An arginine on L-fucose mutarotase, the target, stood out at the site: the starting antibody Fv reached it with three heavy-chain loops. Every structure and outcome here came from a computational prediction of the interface, and none from the bench.

Target sequence: MTEVDILADVNFPTSSICQCGPVEIRADGLGIPQLLEAILKLLPLDTYVESPAAVMELVPSDKERGLQTAVWKEYESILFRASCTKALAKIERFEFYERAKKAFAVVATGEMALYGNLILKKGVLALSPP

Starting Fv: VH: QVQLQQSGAELVKPGASVKLSCKASGYTFTDYEMNWVRQRPEQGLEWIGWILAAFDITQYNEKFKGKATLTTDTSSSTAYMQLSRLTSEDSAVYFCARVEHQMPLDYWGQGTLVTVSA VL: DIVMTQSPATLSVTPGDRVSLSCRASQSIGKILHWYQQKSHESPRLLIKYTNILESGIPSRFSGSGSGSDFTLSINSVEPEDVGVYYCQNAAGSSMTFGAGTKLELK

Computed backbone of the complex, before any changes:
Amino acid sequence: MTEVDILADVNFPTSSICQCGPVEIRADGLGIPQLLEAILKLLPLDTYVESPAAVMELVPSDKERGLQTAVWKEYESILFRASCTKALAKIERFEFYERAKKAFAVVATGEMALYGNLILKKGVLALSPP
Amino acid sequence: QVQLQQSGAELVKPGASVKLSCKASGYTFTDYEMNWVRQRPEQGLEWIGWILAAFDITQYNEKFKGKATLTTDTSSSTAYMQLSRLTSEDSAVYFCARVEHQMPLDYWGQGTLVTVSA
Amino acid sequence: DIVMTQSPATLSVTPGDRVSLSCRASQSIGKILHWYQQKSHESPRLLIKYTNILESGIPSRFSGSGSGSDFTLSINSVEPEDVGVYYCQNAAGSSMTFGAGTKLELK
Repeated sequence: MTEVDILADVNFPTSSICQCGPVEIRADGLGIPQLLEAILKLLPLDTYVESPAAVMELVPSDKERGLQTAVWKEYESILFRASCTKALAKIERFEFYERAKKAFAVVATGEMALYGNLILKKGVLALSPP
Repeated sequence: QVQLQQSGAELVKPGASVKLSCKASGYTFTDYEMNWVRQRPEQGLEWIGWILAAFDITQYNEKFKGKATLTTDTSSSTAYMQLSRLTSEDSAVYFCARVEHQMPLDYWGQGTLVTVSA
Repeated sequence: DIVMTQSPATLSVTPGDRVSLSCRASQSIGKILHWYQQKSHESPRLLIKYTNILESGIPSRFSGSGSGSDFTLSINSVEPEDVGVYYCQNAAGSSMTFGAGTKLELK
């Protein structure tokens, strides 16, 4: 059983998405890198799935202007230290919203980075589901 | 040419509701968020909320939750804002403005004056 | 909510003057700050995005700078057509906030 959760930056429409089903969790005082590191110490990601972590791909206009996403390098570093060798997937914005509506939970954070939203697929290990 | 055409001025009584419209042309309506901004007399700008028609996703300024309701009609490329339980504090010019995902408000409508008078 | 403080409230200038308008955020917003101009009886229009990127069609006498919580809009040689109100906007987060505006007027 793979649990899908969203770590949402401050720009993400968390409450509107969660009207579709996901549990809304508030973590307004935390950044996503710190939260990700804590989560991975408690619940490792599913190493049997192709893309256990994914970010929202830049829309074409942000790609064209060269928007930098330094926070993605932080995610990659944290994932690497937690022995996740799979690449960070990039999901087109509207597909990202489709997946978010079907997630188990959305954690609204205080992360200010543009394109900071992170999808996690937690593993099939049979600890208590949240 | 991107254009946002807003509905005409409204004169309403306290306690009533009003529904403002913003008709978009010159771009793919469903690819962009439509934002609404209030400007009360001799005051600055207040962001109300936005709606993304493609997924019926909204985000509201907390001050306007319960006051404003955002909807769209994609067949006519029109965004709507309903304002409910109006008081004199709601008398203002209301603008619609376009955003492409986290970008600034690049195109603005001409504004709709709402006057709430007993 | 992040409070945006603009100063001065009013700035009286002579054409040709170099002017600077201040915008301060109550907490760090990186560079996610935009500037708008509103002339009398008009809709606001975008001048500068992401602190220092000039919008297409805006004269090069306008520029922006800053990061974190302190931001500046500069006009290196004011023209009479620049009269109006200038608003900064925090766009970092779910609750976009505007400053109260700086009114630029001629002496």

H: and L: mark the antibody's heavy and light chains, each numbered sequentially, and target residues have no prefix. The arginine was Arg93. Each design was compared with the reference, the best so far, initially the starting Fv.

My guess from the prediction was that L:Ile53Leu left binding about unchanged. Both isomers only grazed Arg65 from CDR-L2, so moving the branch point probably mattered little. The reference stayed.

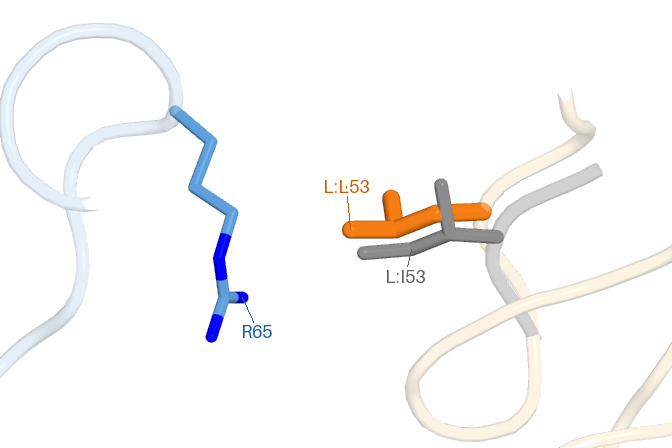
L:Ile53Leu beside Arg65, with the old side chain gray, the new one orange and the target blue. Dashes in these pictures mark polar contacts in a single prediction; the discussion ignores those that don't recur across predictions.

H:Glu33Asp + H:Ile57Met + H:His101Arg read as a large downgrade to predicted binding and was dropped. No reliable pose emerged. Previously, H:Glu33 had formed a salt bridge with Arg93, H:Ile57 had rested on Pro13, Ile17 and Tyr97, and H:His101 had hydrogen-bonded to Arg93. A shorter acid might have fallen short of Arg93, and a new arginine might have repelled it, but no substitution was isolated.

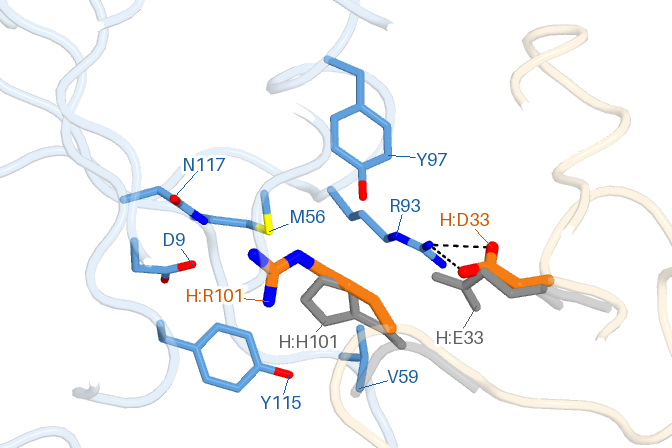
H:His101Arg and H:Glu33Asp with Met56, Val59, Arg93 and Tyr115.

The H:Phe55Lys design was expected to bind about as tightly as the reference and was not kept. In CDR-H2, phenylalanine had lain against Phe94, Tyr97, Glu98 and Lys101. Lysine gave up packing with Tyr97 and Lys101 but formed a salt bridge with Glu98, while H:Ile57 reached Lys101, plausibly an even trade.

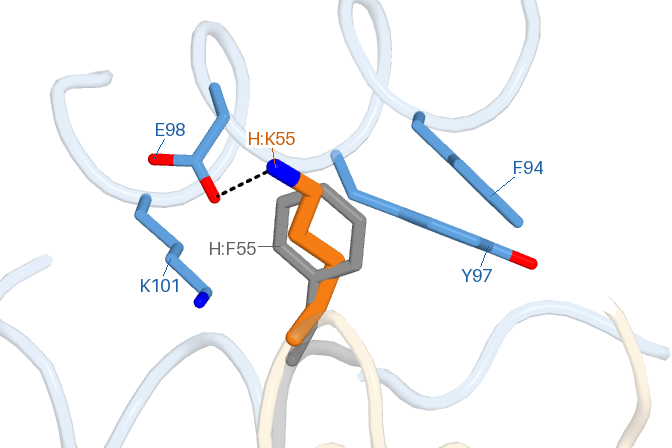
H:Phe55Lys among Phe94, Tyr97, Glu98 and Lys101.

For H:Asp31Glu, my reading was that modelled binding hardly moved, so the reference stood. The longer CDR-H1 side chain reached Phe94 without evident benefit. The hydrogen bond to Arg93 survived, presumably because it came from the backbone.

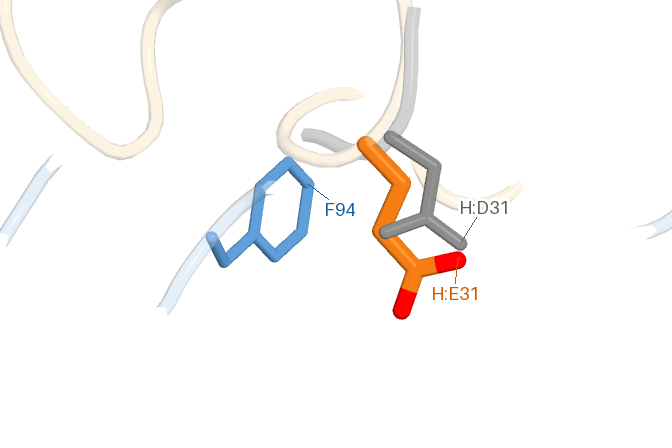
H:Asp31Glu next to Phe94.

H:Asp31Tyr + H:Glu33Trp + H:His101Asp amounted to a severe downgrade in computed binding and was discarded. All three original residues had engaged Arg93, and the new Fv could not be placed with confidence. The lost salt-bridging acid, added bulk, or a charge beside nonpolar Met56 and Val59 could each have contributed.

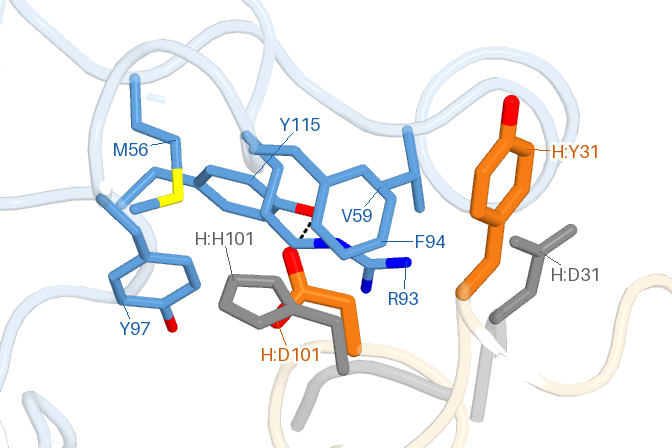
H:His101Asp and H:Asp31Tyr with Met56, Val59, Arg93 and Phe94.

With H:Gln102His, the expected affinity roughly matched that of the reference, which stayed. The ring preserved this CDR-H3 position's packing against Asn11 and Leu114 and added Tyr115, while H:Ile57 met Lys101. Those extra contacts apparently counted for little.

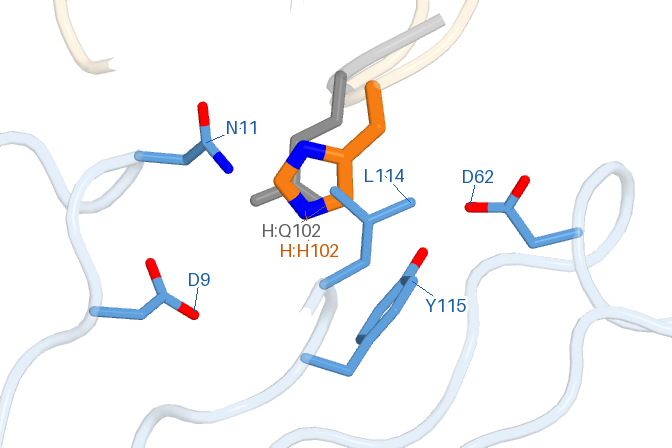
H:Gln102His near Asn11, Leu114 and Tyr115.

My guess from the model was that H:His101Phe + H:Gln102Arg + H:Met103Asn strengthened binding, and it became the reference. H:Phe101 lost histidine's hydrogen bond to Arg93 but still nestled among Met56, Val59, Arg93 and Tyr115, surroundings suited to a nonpolar ring. H:Arg102 kept the earlier packing and added a hydrogen bond to Asn11. H:Asn103 hydrogen-bonded to Ser61, whereas methionine had only brushed Asp62 and Arg65. Among backbone hydrogen bonds, L:Ala92 gained one to Asn11 and L:Ser94 lost one to Val10. The credit could not be divided among the substitutions.

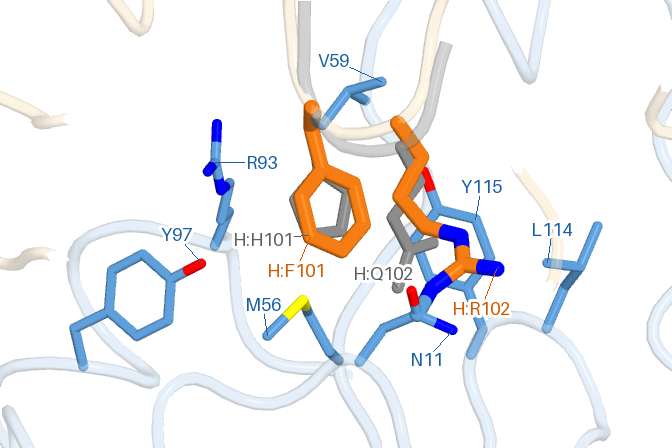
H:His101Phe and H:Gln102Arg with Asn11, Met56, Val59, Arg93, Leu114 and Tyr115.

H:Phe55Val counted as an upgrade to predicted binding and was carried forward. In this reference, the ring had leaned on Phe94, Glu98 and Lys101. Valine met Phe94, Tyr97 and Glu98, keeping the backbone hydrogen bond to Lys101. H:Ala54 now reached Phe94 and H:Gln59 reached Pro13, while H:Ile57 left Ile17 and Lys101, and the Asn11 bond passed from L:Ala92 to L:Gly93. A compact side chain may have let the loop settle in a way that phenylalanine and lysine had not.

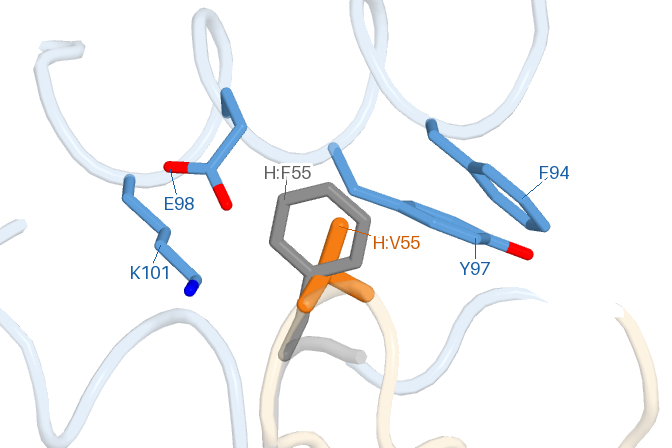
H:Phe55Val among Phe94, Tyr97, Glu98 and Lys101.

The H:Phe101Trp design was expected to bind more weakly than the reference and was set aside. Tryptophan retained Met56, Arg93 and Tyr115 but exchanged Val59 for Asn11, and H:Arg102 lost its hydrogen bond to Asn11. The double ring perhaps crowded a space that had accommodated histidine and phenylalanine.

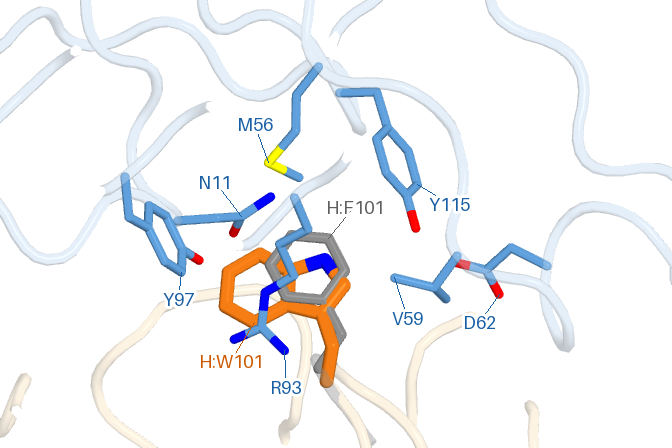
H:Phe101Trp with Asn11, Met56, Val59, Arg93 and Tyr115.

I took H:Asn103Lys to strengthen modelled binding, and it became the reference. The hydrogen bond to Ser61 gave way to a salt bridge with Asp62. Lysine offered a positive charge that methionine and asparagine lacked, which seemingly outweighed lost contacts between H:Gln59 and Pro13, H:Glu100 and Val59, and L:Gly93 and Asn11.

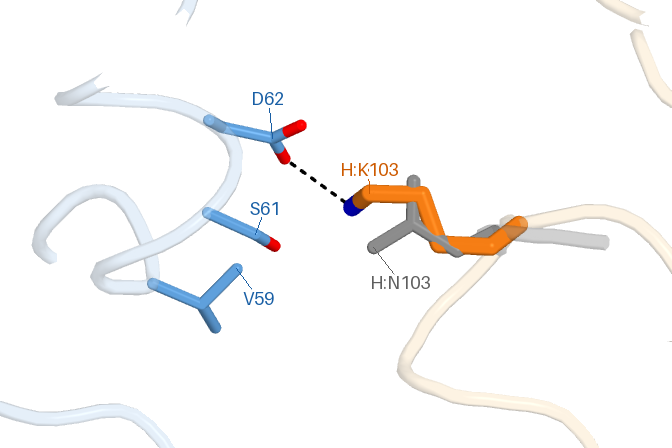
H:Asn103Lys beside Val59, Ser61 and Asp62.

H:Ala54Lys read as a neutral substitution for predicted binding and was not retained. Both residues touched Phe94 from CDR-H2, and the added length and charge found no new partner.

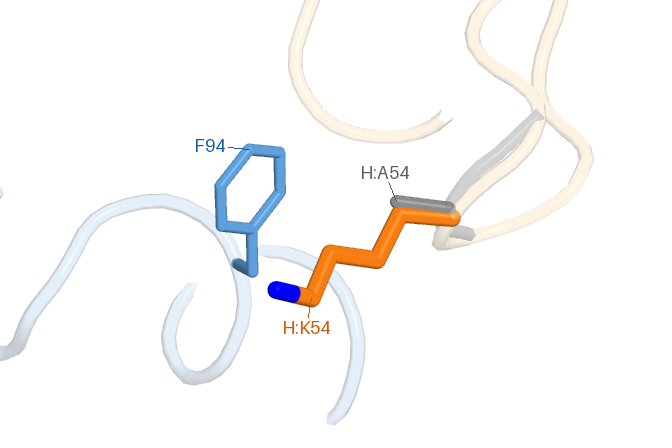
H:Ala54Lys next to Phe94.

The H:Glu33Trp + H:Val55Thr + H:Arg102Tyr design was expected to bind far more weakly than the reference and was dropped. It yielded no trustworthy pose. The substitutions removed the acid paired with Arg93, put a hydroxyl where valine had met Phe94 and Tyr97, and replaced the arginine lying along Asn11 and Leu114. Like both earlier collapses, it lacked H:Glu33, a suggestive pattern but not proof.

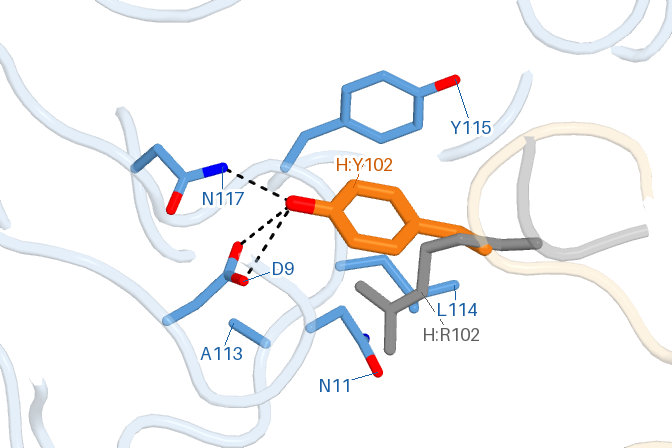
H:Arg102Tyr near Asn11, Leu114 and Tyr115.

My reading of L:Ser94Glu was that it weakened computed binding, so serine stayed. In CDR-L3, packing against Val10 was replaced by a hydrogen bond between the two backbones, and H:Ile57 regained Ile17 and Lys101. These contacts did not explain the decline.

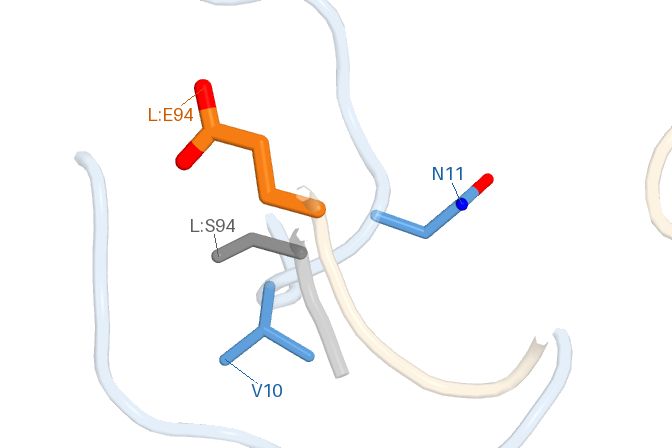
L:Ser94Glu beside Val10 and Asn11.

L:Tyr50Gln came across as neutral for predicted binding, leaving the reference in place. The CDR-L2 tyrosine had rested against Arg65, which glutamine scarcely reached, while L:Ser94 recovered its backbone hydrogen bond with Val10. Either the ring contributed little or the changes offset each other.

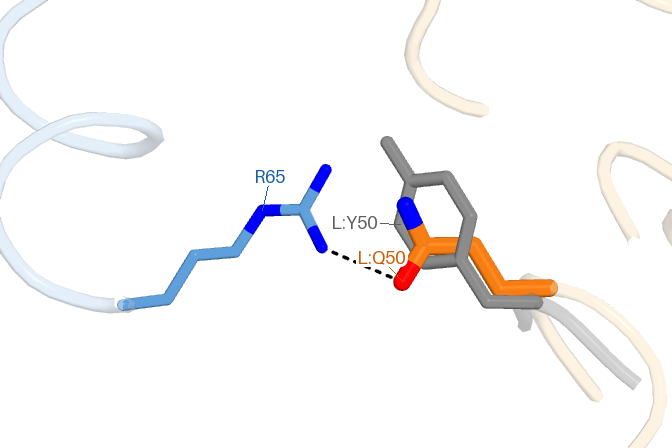
L:Tyr50Gln next to Arg65.

The best design overall carried H:Phe55Val + H:His101Phe + H:Gln102Arg + H:Met103Lys. Its interface was confidently modelled, and its predicted binding was far better than that of the starting Fv.

Final Fv: VH: QVQLQQSGAELVKPGASVKLSCKASGYTFTDYEMNWVRQRPEQGLEWIGWILAAVDITQYNEKFKGKATLTTDTSSSTAYMQLSRLTSEDSAVYFCARVEFRKPLDYWGQGTLVTVSA VL: DIVMTQSPATLSVTPGDRVSLSCRASQSIGKILHWYQQKSHESPRLLIKYTNILESGIPSRFSGSGSGSDFTLSINSVEPEDVGVYYCQNAAGSSMTFGAGTKLELK

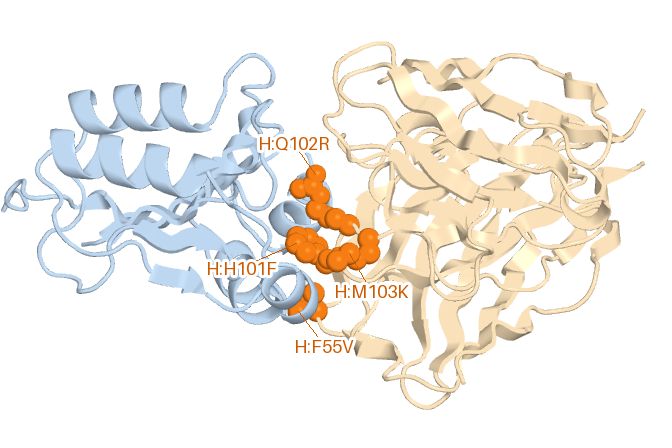
The whole final complex, with the target pale blue, the binder pale orange and side chains that differ from the start as orange spheres.

The predictions favored an interface carried mainly by the heavy chain. Around Arg93, they favored phenylalanine over tryptophan at H:101 and apparently glutamate at H:33, although that acid was never changed alone. They preferred compact, nonpolar valine at H:55 against Phe94 and Tyr97, and positively charged lysine at H:103 opposite Asp62. Arginine at H:102 fitted along Asn11 and Leu114, with its own contribution unresolved. The substitutions tried at H:54, L:50 and L:53 made little difference. The predictions argued against extra bulk at H:101, glutamate at L:94, and combined substitutions that gave up H:Glu33.